Heavy- and light-chain changes against a helical face of the exonuclease VII small subunit

The site poses a mixed chemical problem: a binder has to cover a largely nonpolar helical surface, rich in leucine, valine and alanine, while also coming to terms with a tyrosine and with charged glutamate, lysine and arginine side chains. The target is the small subunit of exodeoxyribonuclease 7 from Desulfovibrionaceae, part of a bacterial enzyme that degrades single-stranded DNA. The binder is an antibody Fv, a heavy and a light variable domain. Every structure and every binding effect described here was computed, and nothing was measured.

Target sequence: MTQATPRDTFEARATRLKEVVAALEKPDVPLEEAVALYKEGLTLARDCRQRLEQARHEVELLTREGQPEAAQ

Starting design, heavy chain then light chain: VH: QVQLVQSGAEVKKPGASVKVSCKASGYTFIRYTINWVRQATGQGLEWMGGMVPIVQEAGYAQKFQGRVTMTTNTAISTAYMELSSLRSEDTAVYYCVRAKIDFFAPFAGKLHGPWGQGTLVTVSS VL: QSVLTQPPSASGTPGQRVTISCSGSSSNIGRYDVSWYQQLPGTAPKLLIYSNNKRPSGVPDRFSGSKSGTSASLAIGGLQSEDEADYYCAAADGSDDDSEVFGGGTRLTVL

Modelled complex:
């Protein structure tokens, strides 16, 4: 089964993004691997940003009388 | 100890270019970004751009597009900012600052520092 | 002038709590984390708050940050004479290719 819900995919990508950041901060990473990790991080962040914007809009639509309870 | 040391003050005429250097020490240079921020006398902070040494790519604030170039020489852990077509309003202190990578804003990383000591560039005719 | 709007000045007496506001838009504060910088006279800025409300090591817990919608606030409790400085908010801005933008700065005077 390869299908995942949007929330499950978001959590997995956010977790991987944290791992990418941690891996890049290690002093022993070869340059070629660092380049690959950096490019992966950019892709993950783009995906996460897109999903966060979608979720924010859904919360704003549900919040009719006040400002959203923002926590980002 | 992590340190950024910048080149000395410069006096330039309008229309000239200036290149400020920023030598880093005490950390793995390519694992962070270098950002450049300037401050005119008595004025606020202004972000100019950021440079990602891992991929040798830079992003610039729209105001400086076409006039600024940010580069690094990773062999000597040194970043450079060159500003061309100088005007009197470019008179400012120019800071380099080490930043953590922020994949949501890759060129404008989190400016955890340290900051360089600043380089005064004076543009006068 | 500055993309993020701060009051140009603020003041308080020792021991007082002072807040500094930072107003932005959906393209910056509404979308990206806010940071705050302290600049003591004659020195380079230093990071005071990152990720909206986190303090780097060495920053006293009387400094706190918050964010709501497109606005942010820096609070300084237990005001001390050494807190007299310029304070800047900053965030990325999606309308300028994710450039960093600063507020105009707030000069805090301790009376």
């Amino acid at each position: 089964m390869t299908q995942a819900t949007p929330r499950d995919t978001f959590e997995a990508r956010a977790t991987r993004l944290k791992e990418v950041v941690a891996a890049l901060e290690k002093p022993d990473v070869p340059l070629e691997e660092a380049v690959a990790l950096y490019k992966e991080g950019l892709t993950l962040a783009r995906d996460c940003r897109q999903r966060l914007e979608q979720a924010r809009h859904e919360v704003e639509l549900l919040t009719r009388e006040g400002q959203p309870e923002a926590a980002q | 100890q992590v340190q950024l040391v910048q080149s000395g003050a410069e006096v330039k005429k309008p229309g000239a270019s200036v290149k400020v250097s920023c030598k880093a020490s005490g950390y793995t240079f390519i694992r962070y970004t270098i950002n450049w921020v300037r401050q005119a006398t008595g004025q606020g902070l202004e972000w100019m751009g950021g440079m990602v040494p891992i991929v040798q790519e830079a992003g610039y604030a729209q105001k400086f597009q076409g006039r600024v170039t940010m580069t690094t020489n990773t062999a000597i852990s040194t970043a450079y900012m060159e500003l061309s077509s100088l005007r009197s309003e470019d008179t400012a202190v120019y800071y380099c600052v080490r930043a953590k990578i922020d994949f949501f804003a890759p060129f404008a990383g989190k400016l955890h520092g340290p900051w360089g000591q600043g380089t005064l560039v004076t543009v006068s005719s | 002038q500055s993309v993020l709007t701060q009051p140009p000045s603020a003041s308080g007496t020792p021991g007082q709590r002072v807040t500094i506001s930072c107003s932005g838009s959906s393209s910056n504060i509404g979308r990206y984390d806010v940071s705050w910088y302290q600049q003591l006279p004659g020195t380079a800025p230093k990071l005071l708050i990152y990720s909206n409300n986190k303090r780097p090591s060495g920053v006293p817990d009387r400094f706190s940050g918050s964010k709501s919608g497109t606005s942010a606030s820096l609070a300084i409790g237990g005001l001390q004479s050494e807190d007299e400085a310029d304070y800047y908010c900053a965030a990325a801005d999606g309308s300028d290719d994710d450039s960093e933008v600063f507020g105009g700065g707030t000069r805090l005077t301790v009376l």

Residues are numbered sequentially along each chain as shown, not by an antibody numbering scheme. In the starting model, the third heavy-chain loop supplied most of the nonpolar contact, chiefly through heavy Phe103 and Phe104. The second heavy-chain loop lay against target Tyr38, and light Asp98 formed a salt bridge with target Arg49. This design was the first reference. Each round changed one or two residues of the current reference, and a variant replaced it only if it was predicted to bind better.

The first round made two heavy-chain changes together: phenylalanine in place of Ile54, in the second loop, and threonine in place of Ile101, in the third. If you make this pair of changes, binding to the target is predicted to go down sharply. In the reference, Ile54 lay against target Val35 and Tyr38, and Ile101 also touched Tyr38. The variant's model was too uncertain to show what replaced those contacts. Threonine is more polar than isoleucine and phenylalanine is bulkier, so either could have disturbed this nonpolar area, but the pair cannot be separated. The starting design remained the reference.

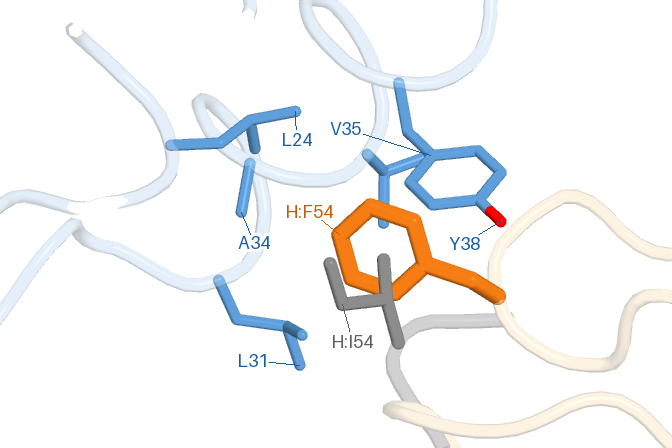
Phenylalanine in place of heavy Ile54, with the old side chain in gray, the new one in orange and target residues Leu24, Leu31, Ala34, Val35 and Tyr38 in blue. The close-ups each come from a single predicted structure, whose polar contacts are dashed; the text follows the consensus of the predictions, so the two can differ.

The next round put asparagine in place of heavy Phe103, in the third loop. In this variant, the interaction with the target was predicted to be weakened. Phe103 had the broadest contact of any binder residue, touching target Leu17, Val20, Val21, Leu24, Tyr38, Gly41 and Leu42. No dependable placement emerged for the asparagine. The likely reason is that a small, polar side chain is a poor substitute for an aromatic ring on such a nonpolar surface. Phe103 was kept.

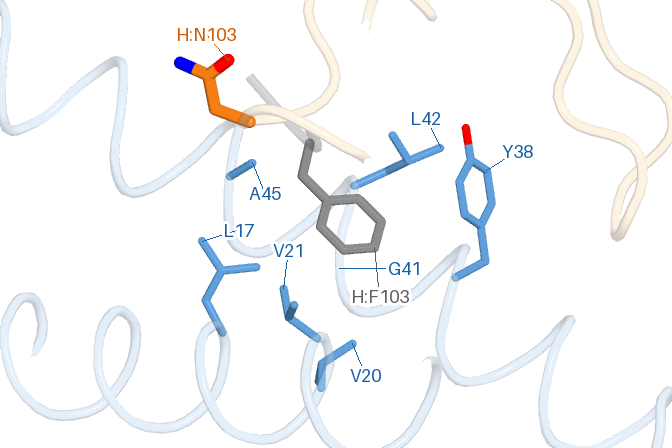
Asparagine in place of heavy Phe103, laid onto the earlier design's pose, with target residues Leu17, Val20, Val21, Tyr38, Gly41, Leu42 and Ala45.

The same position then received tyrosine in place of Phe103. With this change, the binder was expected to bind less tightly. Tyrosine keeps the aromatic ring and adds a hydroxyl group, so the loss cannot be put down to missing aromaticity. The model did not settle on a reliable position for the new side chain, but a plausible inference is that the hydroxyl was poorly accommodated among mostly nonpolar neighbors. The reference did not change.

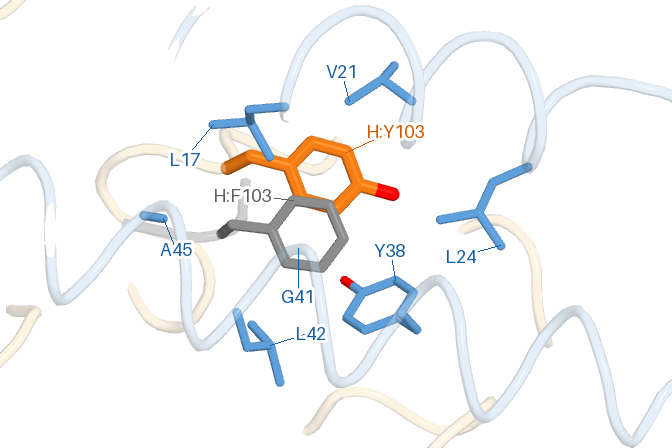
Tyrosine in place of heavy Phe103, with target residues Leu17, Val21, Leu24, Tyr38, Gly41, Leu42 and Ala45.

Tyrosine in place of heavy Phe103 came back in the following round, now joined by histidine in place of light Arg31, in the first light-chain loop. If you make both changes, predicted binding goes down. Light Arg31 had formed a salt bridge with target Glu53 while also sitting close to the like-charged Arg49. Since the tyrosine had already been predicted to weaken binding alone, the result gives no sign that histidine rescued it, and the histidine's own effect stays unknown. The contacts in the variant could not be read with confidence. Neither change was carried forward.

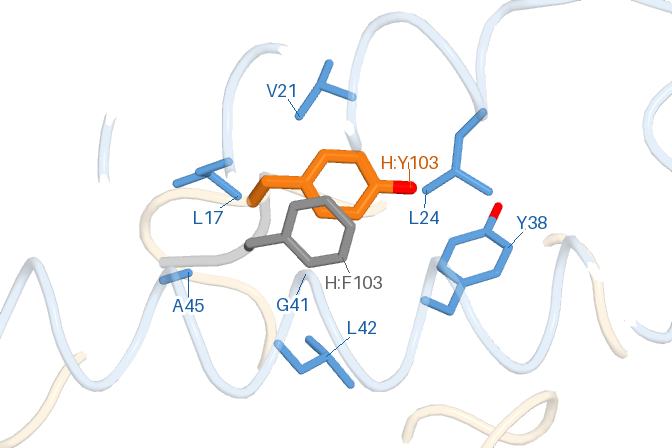
Tyrosine in place of heavy Phe103, from the round that also changed light Arg31, with target residues Leu17, Val21, Leu24, Tyr38, Gly41, Leu42 and Ala45.

Another round changed two neighbors in that light-chain loop: leucine in place of Arg31 and histidine in place of Tyr32. In this double variant, the interaction with the target was predicted to be essentially preserved. Light Tyr32 had made only marginal contact with target Arg49, and neither new side chain held a lasting contact. Leucine gave up Arg31's attraction to Glu53 but also its repulsion from Arg49, and those effects may have roughly cancelled. With no gain predicted, both original residues stayed.

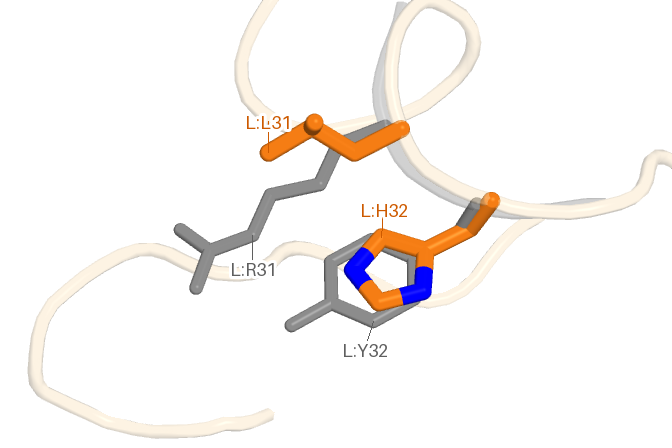
Leucine in place of light Arg31 and histidine in place of light Tyr32, with the old binder laid onto the new pose and no target residue close enough to be drawn.

Attention returned to the third heavy-chain loop with leucine in place of Phe104. With this change, the binder was expected to bind less tightly. The phenylalanine had rested against target Leu17, Ala45 and Cys48, while its backbone hydrogen-bonded to Arg49. Leucine is also nonpolar, so hydrophobicity alone seems not to be enough here; the larger aromatic ring probably covers the surface better. The variant's own contacts were not modelled clearly. Phe104 remained.

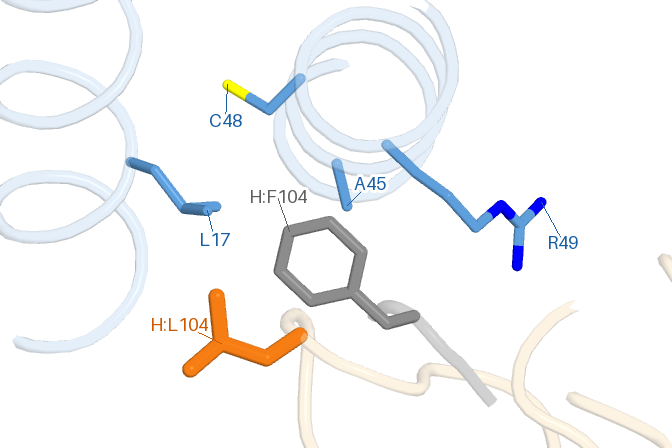
Leucine in place of heavy Phe104, with target residues Leu17, Ala45, Cys48 and Arg49.

Heavy position 103 then took tryptophan in place of Phe103. If you make this change, predicted binding stays about where it was. The tryptophan kept most of the old contacts, with target Leu17, Val21, Leu24, Tyr38, Gly41 and Leu42, though not Val20. The binder shifted, heavy Val55 gained contact with target Lys39, and heavy Phe104 lost both its contact with Ala45 and its backbone hydrogen bond to Arg49. A second large aromatic side chain can apparently serve here, with gains and losses in rough balance. The reference kept its phenylalanine.

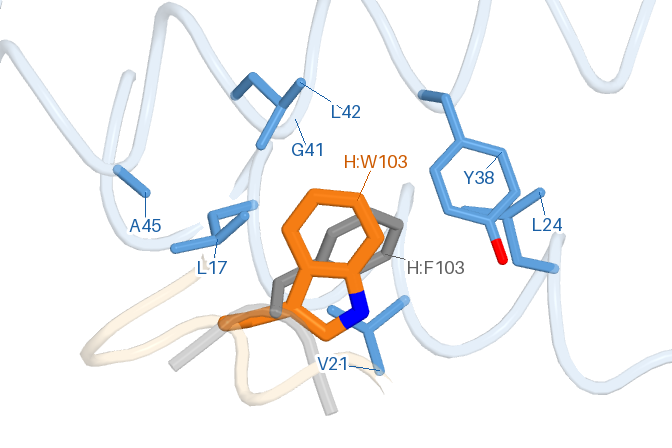
Tryptophan in place of heavy Phe103, with target residues Leu17, Val21, Leu24, Tyr38, Gly41, Leu42 and Ala45.

In the second heavy-chain loop, the next change was leucine in place of Ile54. In this variant, the interaction with the target was predicted to be strengthened. Leucine held on to Val35 and Tyr38 and added contact with target Ala34. The two side chains have the same size and polarity but different branching, so the gain probably reflects a better fit. The close approach of light Arg31 to target Arg49 also disappeared, which may have helped. Leu54 was carried forward, and this design became the reference.

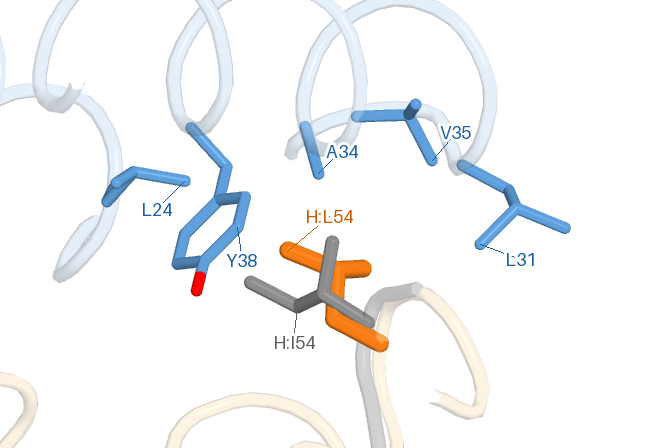
Leucine in place of heavy Ile54, with target residues Leu24, Leu31, Ala34, Val35 and Tyr38.

Two adjacent heavy-chain changes followed on that new reference: threonine in place of Phe103 and alanine in place of Phe104. With both in place, the binder was expected to bind far less tightly. Together, the two phenylalanines covered the target from Leu17 to Cys48, and no trustworthy contacts were modelled for their replacements. Losing two large aromatic side chains at once would be expected to uncover much nonpolar surface, although the share owed to each cannot be told. Both phenylalanines stayed.

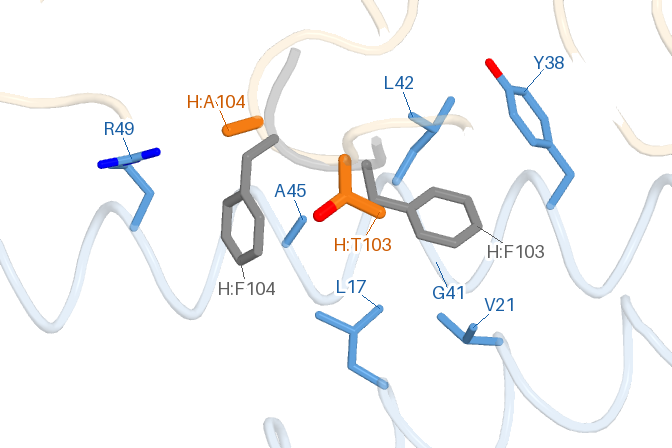
Threonine in place of heavy Phe103 and alanine in place of heavy Phe104, laid onto the earlier design's pose, with target residues Leu17, Val21, Tyr38, Gly41, Leu42, Ala45 and Arg49.

One round paired a change in each chain: valine in place of heavy Thr33, in the first loop, and alanine in place of light Ser99, in the third. If you make these two changes, predicted binding goes up. None of the four side chains, old or new, had a steady contact with the target, so the contacts do not explain the gain. Both changes remove a hydroxyl group, and any benefit may be indirect, within the antibody itself. The credit cannot be divided between them. Val33 and Ala99 both joined the reference.

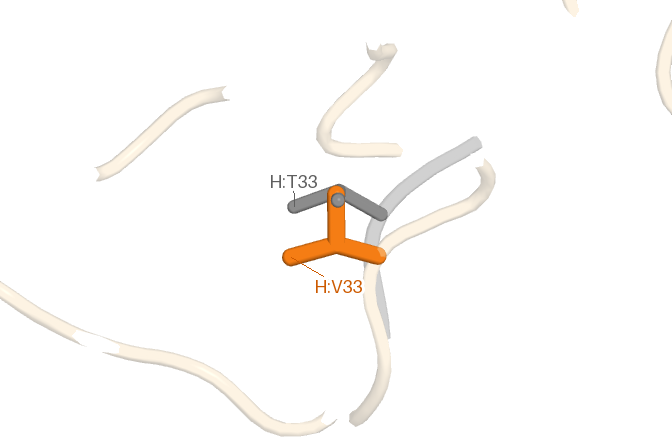
Valine in place of heavy Thr33, with no target residue close enough to be drawn.

Next to the new light-chain alanine, glycine in place of light Glu100 was examined. In this variant, the interaction with the target was predicted to be preserved. Neither the glutamate nor the glycine kept any contact with the target, which fits a change that removes a charge without much consequence. Glu100 was retained.

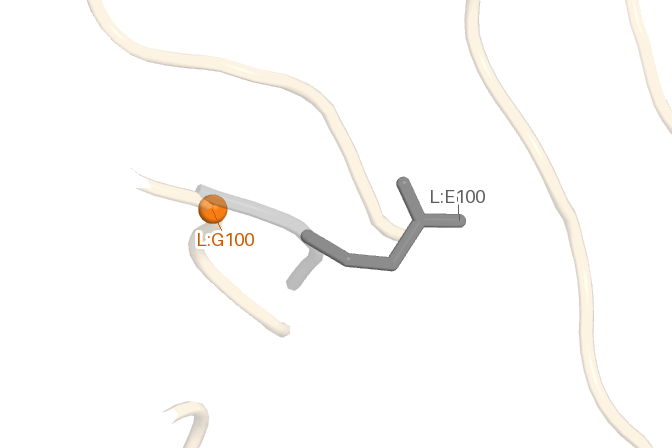
Glycine in place of light Glu100, with no target residue close enough to be drawn.

The heavy chain was then given alanine in place of Val55, in the second loop, together with valine in place of Phe103, in the third. With this pair, the binder was expected to bind far less tightly. Val55 had touched target Tyr38, a residue that Phe103 also covered. Both replacements are nonpolar but smaller, so lost coverage is the likeliest cause, with the blame unassigned between them. The variant's interface was not modelled reliably. Neither change was kept.

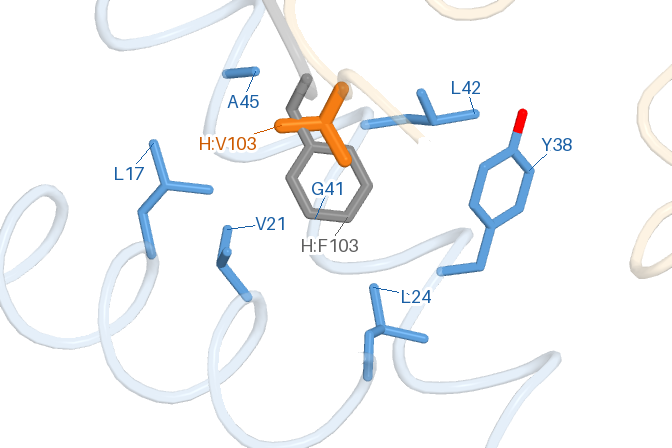
Valine in place of heavy Phe103, from the round that also changed heavy Val55, with target residues Leu17, Val21, Leu24, Tyr38, Gly41, Leu42 and Ala45.

In the first heavy-chain loop, glycine took the place of Arg31. If you make this change, predicted binding goes up. The arginine side chain had hydrogen-bonded to the backbone of target Lys26 and Val29 and lain against Val29 and Ala34. Glycine came only slightly near Leu24 and Glu25, but its neighbors gained: the side chain of heavy Thr28 hydrogen-bonded to the backbone of Glu25 and touched Lys26, and heavy Tyr32 met Glu25. Heavy Phe103 lost its contact with Leu24. Removing a bulky side chain may have let the rest of the loop come closer. Gly31 was carried forward into a new reference.

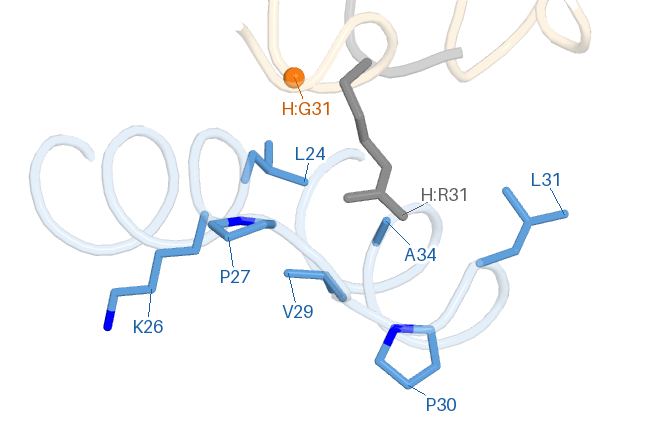
Glycine in place of heavy Arg31, with target residues Leu24, Lys26, Pro27, Val29, Pro30, Leu31 and Ala34.

Early in the third heavy-chain loop, aspartate was placed at position 100 in place of Lys100. In this variant, the interaction with the target was predicted to be greatly weakened. The lysine had formed a salt bridge with target Glu25; the aspartate put a second negative charge beside it. The contacts of heavy Thr28 with Glu25 and Lys26 were lost as well. Turning attraction into repulsion is the natural explanation. Lys100 stayed in the reference.

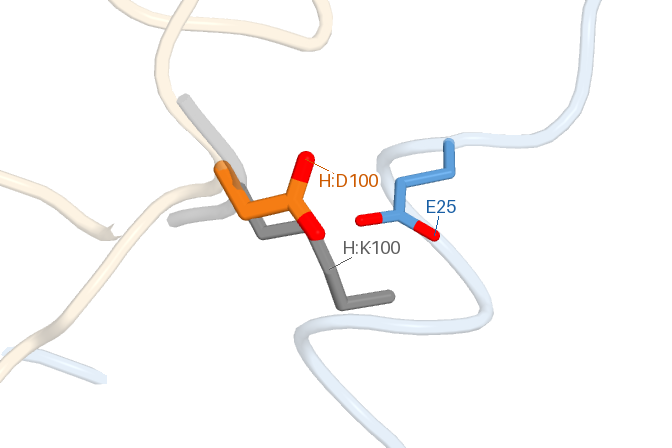
Aspartate in place of heavy Lys100, with target residue Glu25.

The same residue was then changed to tyrosine in place of Lys100. With this change, the binder was expected to bind far less tightly. Tyrosine made only a glancing approach to target Glu25 and could not replace the salt bridge. Heavy Phe103 regained Leu24, but heavy Thr28 lost its contacts with Glu25 and Lys26, and heavy Tyr32 lost Glu25. The missing positive charge probably mattered most, since tyrosine brings no repulsive charge of its own. The lysine was kept.

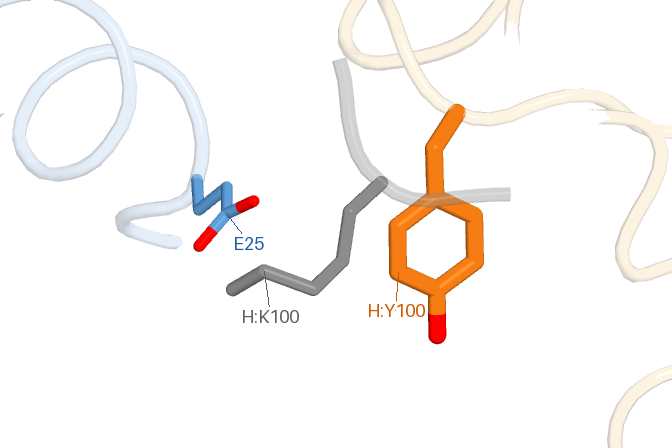
Tyrosine in place of heavy Lys100, with target residue Glu25.

A further change at this position was arginine in place of Lys100. If you make it, predicted binding stays about the same. Arginine formed a salt bridge with target Glu25 just as lysine had, consistent with positive charge being the main requirement. It offered no predicted advantage, so the reference still carried Lys100.

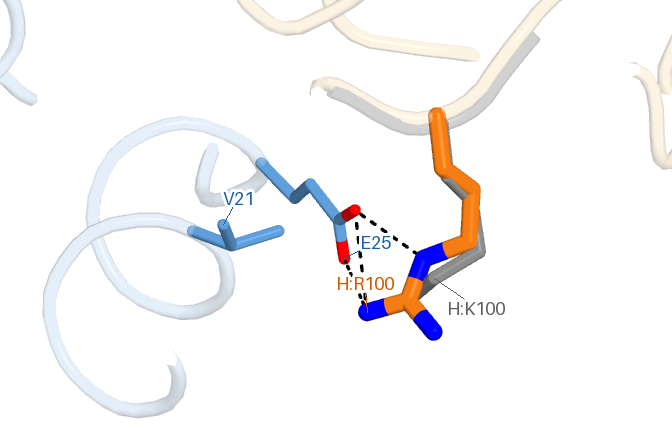
Arginine in place of heavy Lys100, with target residues Val21 and Glu25.

The last round put glutamate in place of heavy Phe104. In this variant, the interaction with the target was predicted to be weakened. The backbone hydrogen bond to target Arg49 survived, but the side-chain contacts with Leu17, Ala45, Cys48 and Arg49 did not. The backbone bond therefore seems insufficient by itself, and a charged side chain is a poor match for the nonpolar part of this surface. Phe104 was retained.

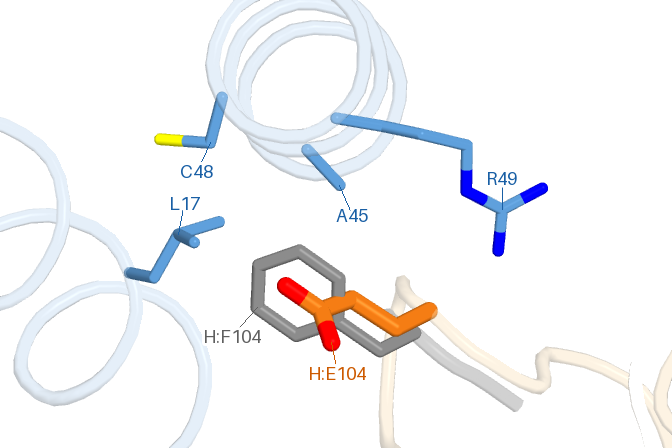
Glutamate in place of heavy Phe104, with target residues Leu17, Ala45, Cys48 and Arg49.

The overall best was thus the design from the Arg31-to-glycine round. It carries heavy Gly31, Val33 and Leu54 and light Ala99, and it was predicted to bind far better than the starting design, with a confidently modelled interface.

Final design, heavy chain then light chain: VH: QVQLVQSGAEVKKPGASVKVSCKASGYTFIGYVINWVRQATGQGLEWMGGMVPLVQEAGYAQKFQGRVTMTTNTAISTAYMELSSLRSEDTAVYYCVRAKIDFFAPFAGKLHGPWGQGTLVTVSS VL: QSVLTQPPSASGTPGQRVTISCSGSSSNIGRYDVSWYQQLPGTAPKLLIYSNNKRPSGVPDRFSGSKSGTSASLAIGGLQSEDEADYYCAAADGSDDDAEVFGGGTRLTVL

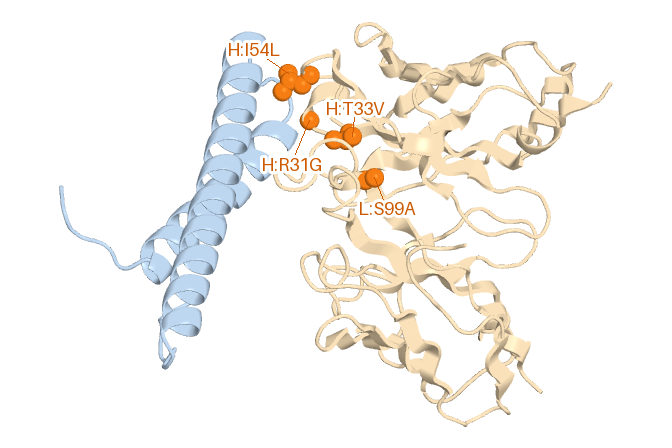
The whole final complex, with the target in pale blue, the binder in pale orange and the side chains that differ from the start as orange spheres.

Taken together, the predictions favor a binder that covers the nonpolar helical face with large aromatic side chains and meets the charged residues with opposite charge. Heavy position 103 needs a big, mostly nonpolar ring: phenylalanine and tryptophan were about equal, while tyrosine and asparagine were each worse. Threonine and valine appeared there only in pairs that did far worse, so their separate cost is uncertain. Heavy position 104 favors phenylalanine over leucine or glutamate, and alanine was seen only in a poor pair.

Heavy position 54 calls for a well-fitting aliphatic side chain against target Ala34, Val35 and Tyr38, with leucine preferred to isoleucine; phenylalanine remains unresolved because it was tried only alongside another change. Heavy position 100 needs a positive charge facing target Glu25, from lysine or arginine, and a negative or uncharged replacement is best avoided. At heavy position 31, glycine was favored over arginine, a reminder that giving up one residue's contacts can pay if its neighbors make better ones.

The light chain appears more forgiving at the positions tried. Glycine at position 100 made little difference, nor did the joint change at positions 31 and 32. In the final model, light Tyr32 hydrogen-bonds to target Arg49 and light Asp98 forms a salt bridge with it, though Asp98 was never varied. The paired gain from heavy Val33 and light Ala99 is worth keeping, but which of them matters, and why, remains open.